The target is a SnoaL-like domain-containing protein from Kurthia.

Target sequence: MSFHSIGNEVQKTFSSEDFKAWVAQCTEHFSLTIICSKEERYEGQQAISELGNLFKHYHSNEDPELMDVAHFSINEERKIYVTTVRYTEKGQQKQHLWVNNMVCQEGEWMFDSSNVYVEVDPSLLKKFRFNTSILYQQKFD

Starting minibinder sequence: MRQVEMADLDDIEAIRRALALVIFMLPPNEVIVSFEPYYDEDDNLVIVVKMADEDDDDDDDDDDDEEVMEIKIKRRRRRRR

The predicted pose of the binder on its target:
């Protein structure tokens, strides 16, 4: 189960604030799109820089947590991997939805691109947990 | 028996956008059970979404409680290249 293994590593990397390890799990051509009322796409070094800005933002706030939600196979080399990041900013709970395009390179699943929705109603994400595979639910509680 | 063969990233992006849309549109009491993209006989990208009522635990009968939604994405502009 590759996503069980990758999910644990991703959560560990996030909670330990290890940005270098996070970048090491991104492909060479990783791209990042931040989606709000407008969307902004970043590529190359700008994608890594903005990824770092998000990482710092989460960890400068209270109780940041990354959670696995779901994954869907496209083919043997590609999956869509859904995670959320929750945190508390000035007493208000916030949530971002990450919809990641994962690619398998030499037996290793890597982030090829991430779409990050930055205004997500927290009540919506309770439904994500219920609709994930029951097998994965046992691991992420 | 046509599985999704995502030859270009535009189709993967369309699938990701459709997933996000379903997630945001989902009624508060429903959850996504499965999300399956494929190409139909006319080469339209179709996504079959199965949903269930989260609060209806007495409806945890098998798959009969699942609602099915089809999202057809007309990505034909380059259908014949």
């Amino acid at each position: 189960m590759s996503f069980h293994s990758i999910g644990n590593e991703v959560q560990k990397t996030f909670s330990s604030e290890d940005f270098k390890a996070w970048v090491a799990q991104c492909t060479e051509h990783f791209s990042l799109t931040i989606i709000c009322s407008k969307e902004e796409r970043y590529e190359g070094q700008q994608a890594i820089s903005e990824l770092g800005n998000l990482f710092k933002h989460y960890h400068s706030n209270e109780d940041p947590e990354l959670m696995d939600v779901a994954h869907f196979s496209i083919n043997e080399e590609r999956k869509i991997y859904v995670t959320t990041v929750r945190y508390t900013e000035k007493g208000q709970q916030k949530q971002h939805l990450w919809v990641n395009n994962m690619v398998c390179q030499e037996g290793e699943w890597m982030f090829d691109s991430s779409n990050v929705y930055v205004e997500v109603d927290p009540s919506l994400l309770k439904k994500f947990r219920f609709n994930t595979s029951i097998l994965y639910q046992q691991k992420f509680d | 028996m046509r599985q999704v063969e995502m030859a270009d990233l535009d189709d993967i992006e369309a699938i990701r956008r459709a997933l996000a849309l379903v997630i945001f549109m989902l009624p508060p009491n429903e959850v996504i059970v499965s999300f399956e993209p494929y190409y139909d006989e006319d080469d339209n990208l179709v996504i079959v979404v199965k949903m269930a009522d989260e609060d209806d635990d007495d409806d945890d009968d098998d798959d009969d409680d699942e609602e099915v939604m089809e999202i057809k994405i007309k990505r034909r502009r380059r259908r014949r290249r």

All structures and outcomes here are computed predictions, and none has been confirmed by experiment.

The first mutant gives the binder glutamine in place of Glu13, isoleucine in place of Val33 and leucine in place of Phe35. The predicted effect on binding is very unfavorable. In the starting design, Glu13 on the binder's first helix hydrogen-bonds to target Asn115, Phe35 on its first strand rests against target Phe72, and Val33 has no steady partner. The mutant cannot be placed reliably on the target, so no single swap can be blamed.

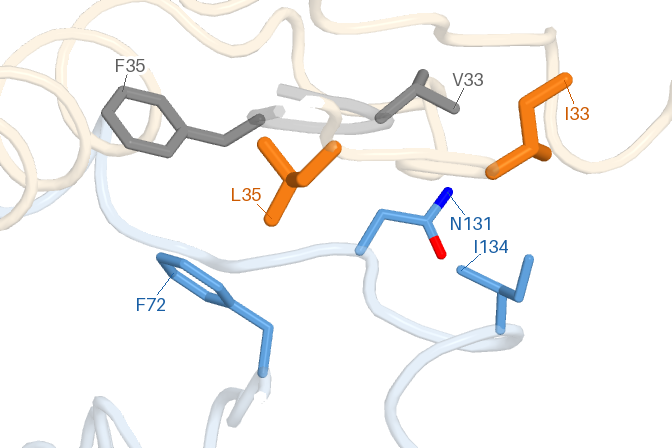
Leucine in place of Phe35 and isoleucine in place of Val33 near target Phe72, Asn131 and Ile134, with old side chains gray, new ones orange and target residues blue. In every panel, a dashed line is a polar contact in that particular model; some don't hold up in repeat predictions, and the text doesn't count them.

With valine in place of both Ile15 and Phe35, the binder's predicted grip is far looser than the starting design's. Helix residue Ile15 normally lies against target Ile74 and Ile80. Both swaps shrink hydrophobic side chains, which may leave that patch and target Phe72 poorly covered, though no dependable pose emerges to show it.

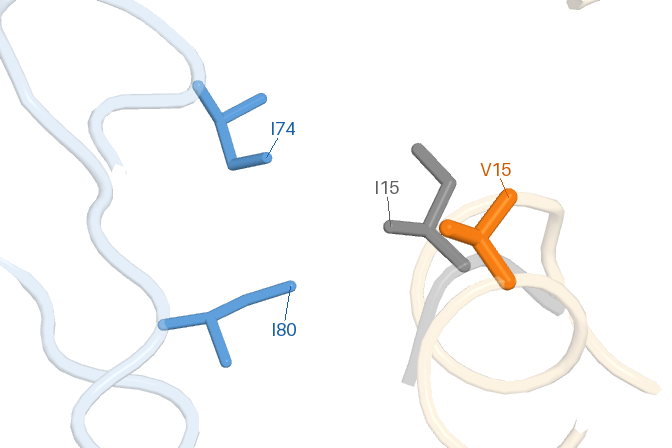
Valine in place of Ile15, overlaid on the earlier design's pose beside target Ile74 and Ile80.

Next come proline in place of Ala7, lysine in place of Arg16 and isoleucine in place of Val33, a change that seems to help predicted binding. Like the arginine, Lys16 lies against target Val99 and Asn115 and hydrogen-bonds to Ser113, but it trades bonds to the target's backbone for one to Asn115. Pro7 and Ile33 only graze the target.

The binder also shifts: its Ile12 meets target Asn101 and its Leu19 meets target Ile80 and Val82, while its Phe24 and Val31 leave target Val120 and Lys127, respectively. A better-seated helix could explain the gain, but no swap is isolated. All three are carried forward in the best design so far.

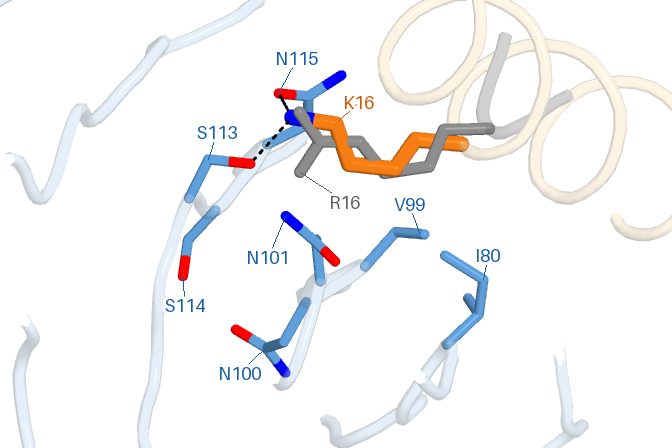
Lysine in place of Arg16, among target Val99, Asn101, Ser113 and Asn115.

With glutamine in place of Glu13 and leucine in place of Phe35, this new design is predicted to bind more weakly. Gln13 keeps the hydrogen bond to target Asn115, and Leu35 touches target Ile80 as well as Phe72. The contacts alone do not explain the loss, although the missing charge or aromatic ring might.

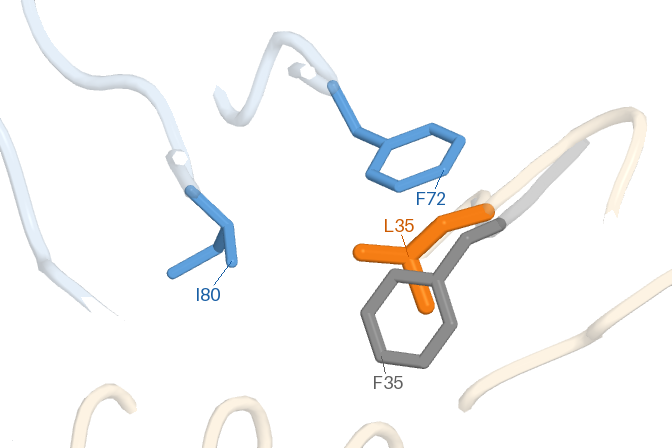
Leucine in place of Phe35 beside target Phe72 and Ile80, with the old binder overlaid on the new pose.

A mutant with leucine in place of both Val4 and Asp57 roughly ties with the best design so far in predicted binding. Both loop positions gain partners: Leu4 touches target Ile74 and bonds through its backbone to target Asn75, while Leu57 meets target Tyr136. Elsewhere, binder Phe24 leaves target Leu124, and binder Leu26 loses its backbone bond to target Lys127. Gains and losses may cancel, and neither swap is kept.

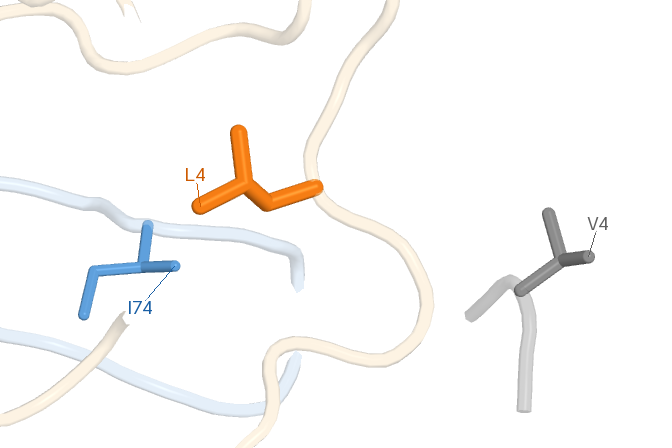
Leucine in place of Val4 beside target Ile74, with the old binder overlaid on the new pose.

Phenylalanine in place of Ile23, together with methionine in place of Ile33, is computed to be unfavorable. On the helix, Ile23 fits against target Val82, Leu97 and Phe128. The larger ring gives up Val82 and reaches target Leu124 and Lys127, while Met33 meets target Asn131. Other contacts form too, but binder Leu19 leaves target Ile80. New contacts evidently need not mean a better fit.

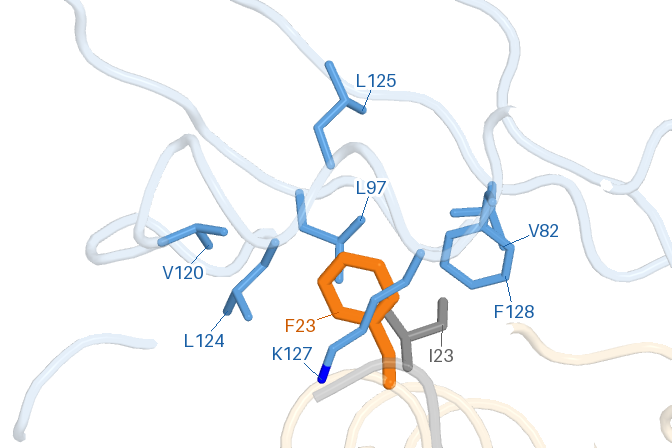
Phenylalanine in place of Ile23, among target Val82, Leu97, Leu124, Lys127 and Phe128.

Another mutant carries threonine in place of Arg17, aspartate in place of Asn29 and alanine in place of Glu54. Its modelled grip is much looser than before. Salt bridges disappear between binder Arg17 and target Glu39 and between binder Glu54 and target Arg129. The short Thr17 only brushes target Tyr117, position 29 stays unengaged, and the pose shifts, with binder Ile15 leaving target Ile74. The lost charge pairs are a plausible cause.

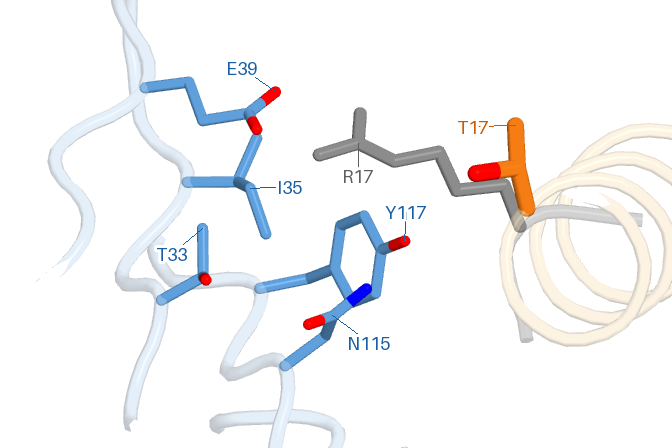
Threonine in place of Arg17, near target Glu39, Asn115 and Tyr117.

Putting tryptophan in place of Arg17 and phenylalanine in place of Pro37 seems to hurt predicted binding badly, and no convincing complex forms. Tryptophan cannot supply the positive charge that pairs with target Glu39. Phenylalanine may also be too bulky where the compact Pro37, on the strand, rests on target Ile74.

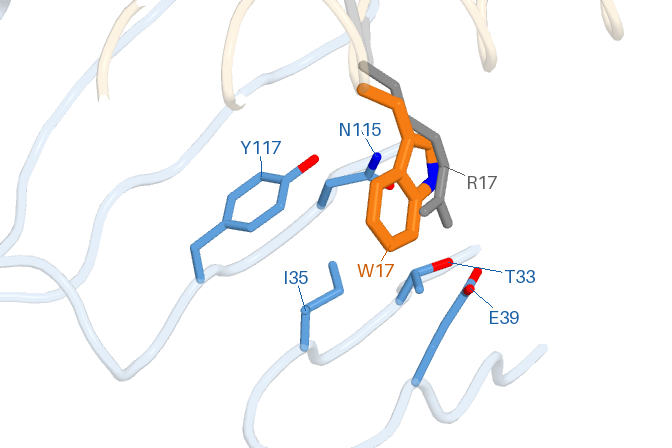
Tryptophan in place of Arg17, near target Ile35, Glu39 and Tyr117.

With methionine in place of Lys16, valine in place of Ile23 and leucine in place of Ile32, the binder is expected to bind more weakly. In a shifted pose, Met16 adds contacts with target Ile80 and Asn101 but lacks lysine's hydrogen bonds to Ser113 and Asn115. Val23 loses target Val82 and Leu97, and Leu32 loses target Phe130, though both gain backbone bonds to target Lys127. Either the lost polar bonds or the thinner packing could be responsible.

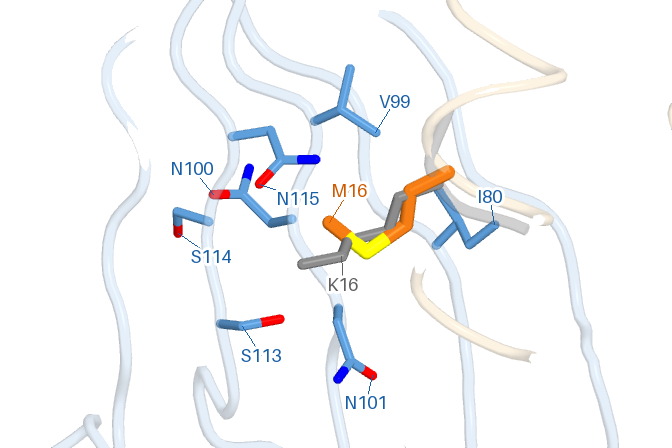
Methionine in place of Lys16, among target Ile80, Val99, Asn101, Ser113 and Asn115.

The next mutant has serine in place of Glu13, proline in place of Lys16 and tyrosine in place of Glu54. The predicted advantage goes to the best design so far, by a wide margin. The replaced side chains bond to target Ser113, Asn115 and Arg129, and proline, which lacks a backbone amide hydrogen, tends to disrupt a helix. Without a trustworthy pose, these remain possible causes only.

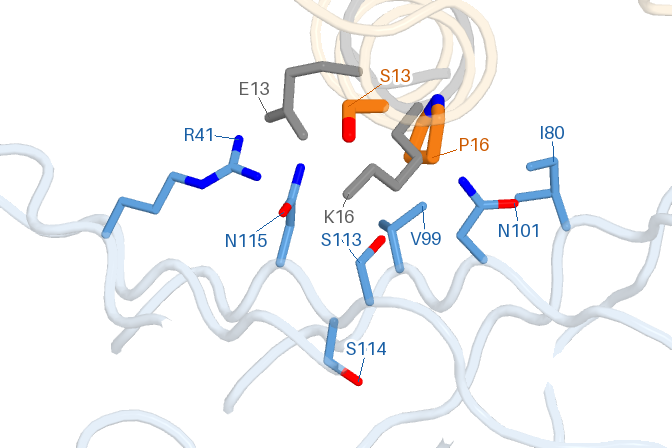
Proline in place of Lys16 and serine in place of Glu13, near target Arg41, Val99, Ser113 and Asn115.

Aspartate in place of both Glu5 and Asn29 is favorable in the prediction. Glu5 only skims target Asn75, whereas Asp5 makes a backbone hydrogen bond to it, perhaps because the shorter side chain lets the loop settle closer. Asp29 still has no steady partner, and binder Phe24 loses a backbone bond to target Lys127. The contacts point toward position 5 without proving its role. Both swaps join the best design so far.

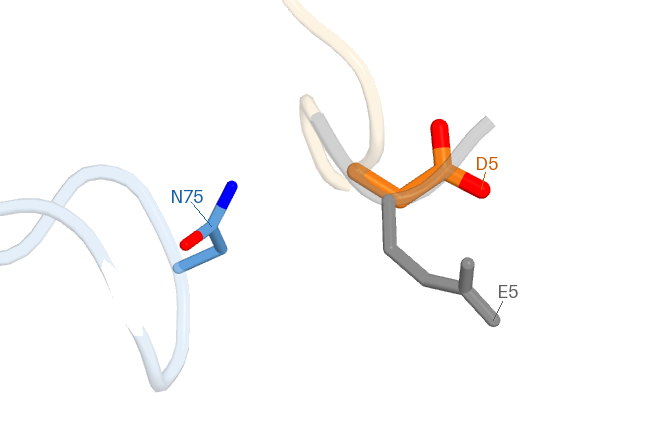
Aspartate in place of Glu5, beside target Asn75.

With valine in place of Ile23 and glutamate in place of Asp60, the updated design's predicted grip is looser. Loop position 60 has no steady target contact in either form. Val23, a carbon smaller than isoleucine, keeps target Phe128 and picks up Leu124 but no longer reaches Val82 or Leu97, which suggests that it underfills this hydrophobic site.

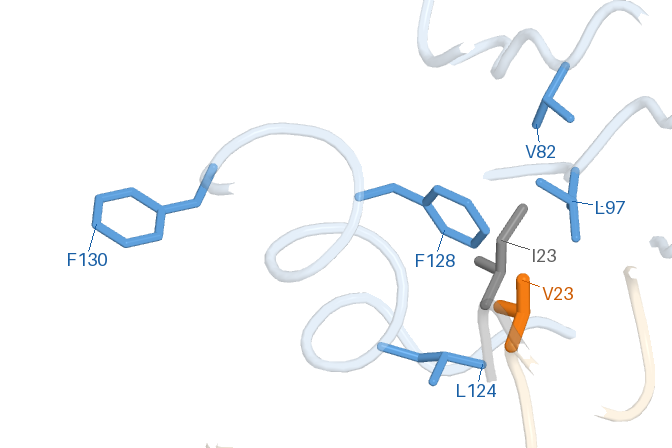
Valine in place of Ile23, among target Val82, Leu97, Leu124 and Phe128.

Combining threonine in place of Arg17, valine in place of Ile23 and glutamate in place of Pro27 seems to hurt greatly, leaving no reliable predicted pose. Pro27 has no steady contact to lose, though it may shape its loop. The other swaps remove the charge facing target Glu39 and trim the side chain facing target Val82 and Leu97, and these costs may add up.

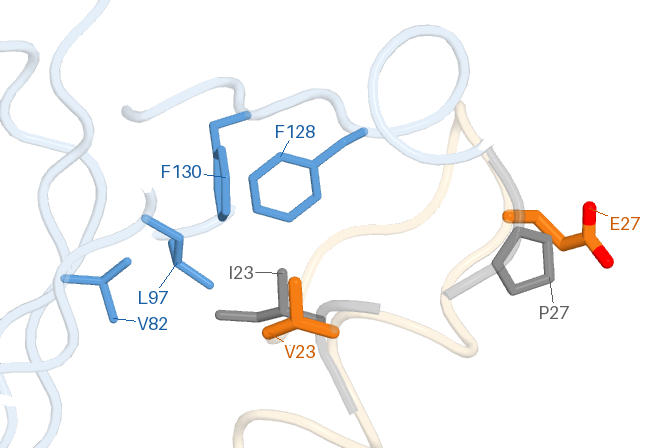
Valine in place of Ile23 and glutamate in place of Pro27, overlaid on the earlier design's pose with target Val82, Leu97, Phe128 and Phe130.

Given leucine in place of Phe35 and glutamate in place of Asp60, the binder is computed to bind more weakly. Leu35 still touches target Phe72 and position 60 stays unengaged, but binder Leu19 loses target Ile80 and Val82. The aromatic ring may help seat the nearby helix, so it pays to look beyond the swapped residue's own contacts.

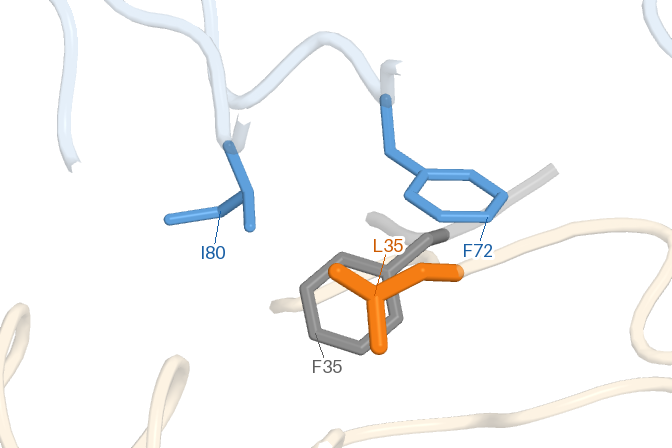
Leucine in place of Phe35, beside target Phe72 and Ile80.

A further mutant has leucine in place of Val4, valine in place of Ile23 and leucine in place of Phe35. In predicted binding, the advantage stays with the best design so far. Leu4 repeats the contacts that Val4 now makes with target Ile74 and Asn75, and Leu35 keeps target Phe72. However, Val23 again loses target Val82 and Leu97, binder Leu19 loses target Ile80 and Val82, and binder Phe24 loses target Leu97. Poorer packing along the helix is the likely cost.

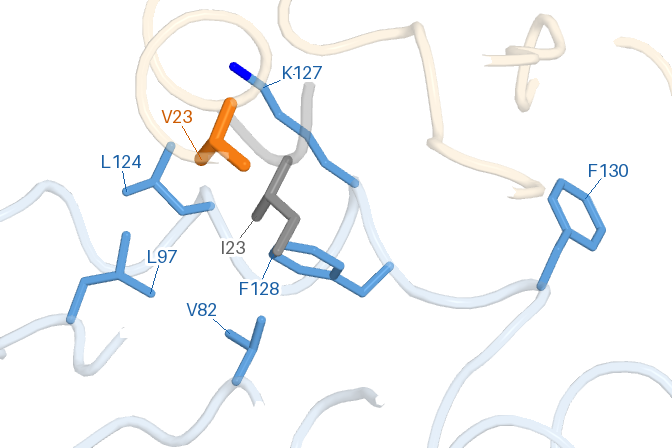
Valine in place of Ile23, among target Val82, Leu97, Leu124, Lys127 and Phe128.

Asparagine in place of Arg17, tryptophan in place of Ala20 and threonine in place of Phe35 are together predicted to be very unfavorable. No credible pose results, so the reasons are inferred. Asparagine cannot form the salt bridge to target Glu39, tryptophan may crowd target Tyr117 where the small Ala20 fits, and threonine offers target Phe72 little hydrophobic surface.

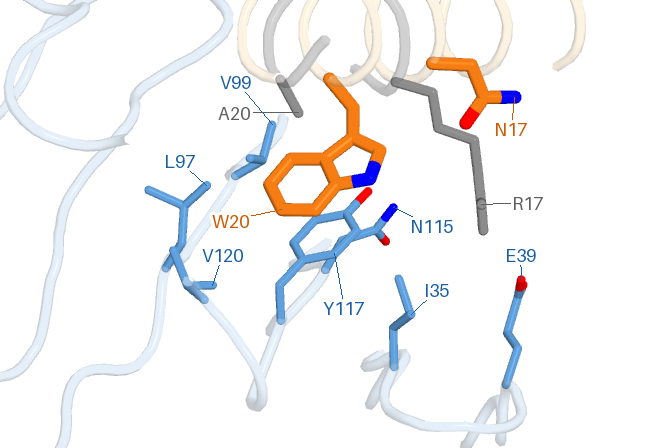
Tryptophan in place of Ala20 and asparagine in place of Arg17, near target Glu39, Leu97, Val99 and Tyr117.

The best design overall has aspartate in place of Glu5 and Asn29, proline in place of Ala7, lysine in place of Arg16 and isoleucine in place of Val33. Its predicted binding is far better than the starting design's, and its interface is modelled with confidence.

Final sequence: MRQVDMPDLDDIEAIKRALALVIFMLPPDEVIISFEPYYDEDDNLVIVVKMADEDDDDDDDDDDDEEVMEIKIKRRRRRRR

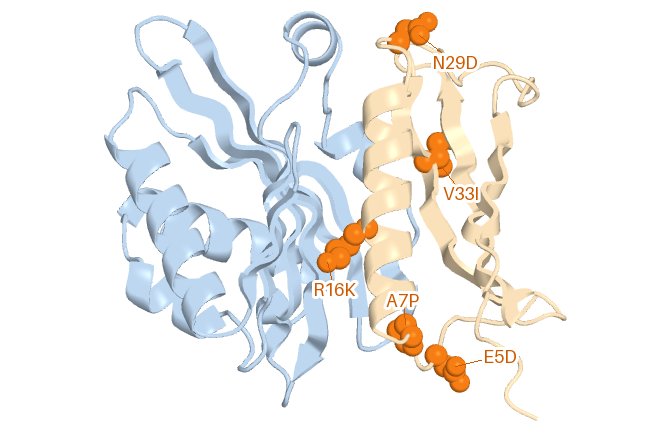
The whole final complex, with the target pale blue, the binder pale orange and the side chains that differ from the start as orange spheres.

Against this target, the predictions favor a binder helix with a closely fitted hydrophobic face. Its Ile15 and Leu19 cover target Phe72, Ile74, Ile80 and Val82, its Ile23 spans target Val82, Leu97 and Phe128, and its small Ala20 and aromatic Phe24 meet target Tyr117. On the binder's strand, Ile32 and an aromatic Phe35 cover target Phe72, while Pro37 rests on target Ile74.

Around that face, the favored polar contacts run from binder Glu13 to target Asn115, from binder Lys16 to target Ser113 and Asn115, from a positive binder Arg17 to target Glu39, and from the backbone of binder Val4 and Asp5 to target Asn75.

The predictions argue against removing the binder's charges at positions 13, 16 and 17, making position 23 smaller or larger, giving up the ring at 35, or putting proline or tryptophan into the helix's contact face. Because every mutant combines swaps, these lessons are firmest where losses recur in different combinations, as they do at positions 17, 23 and 35.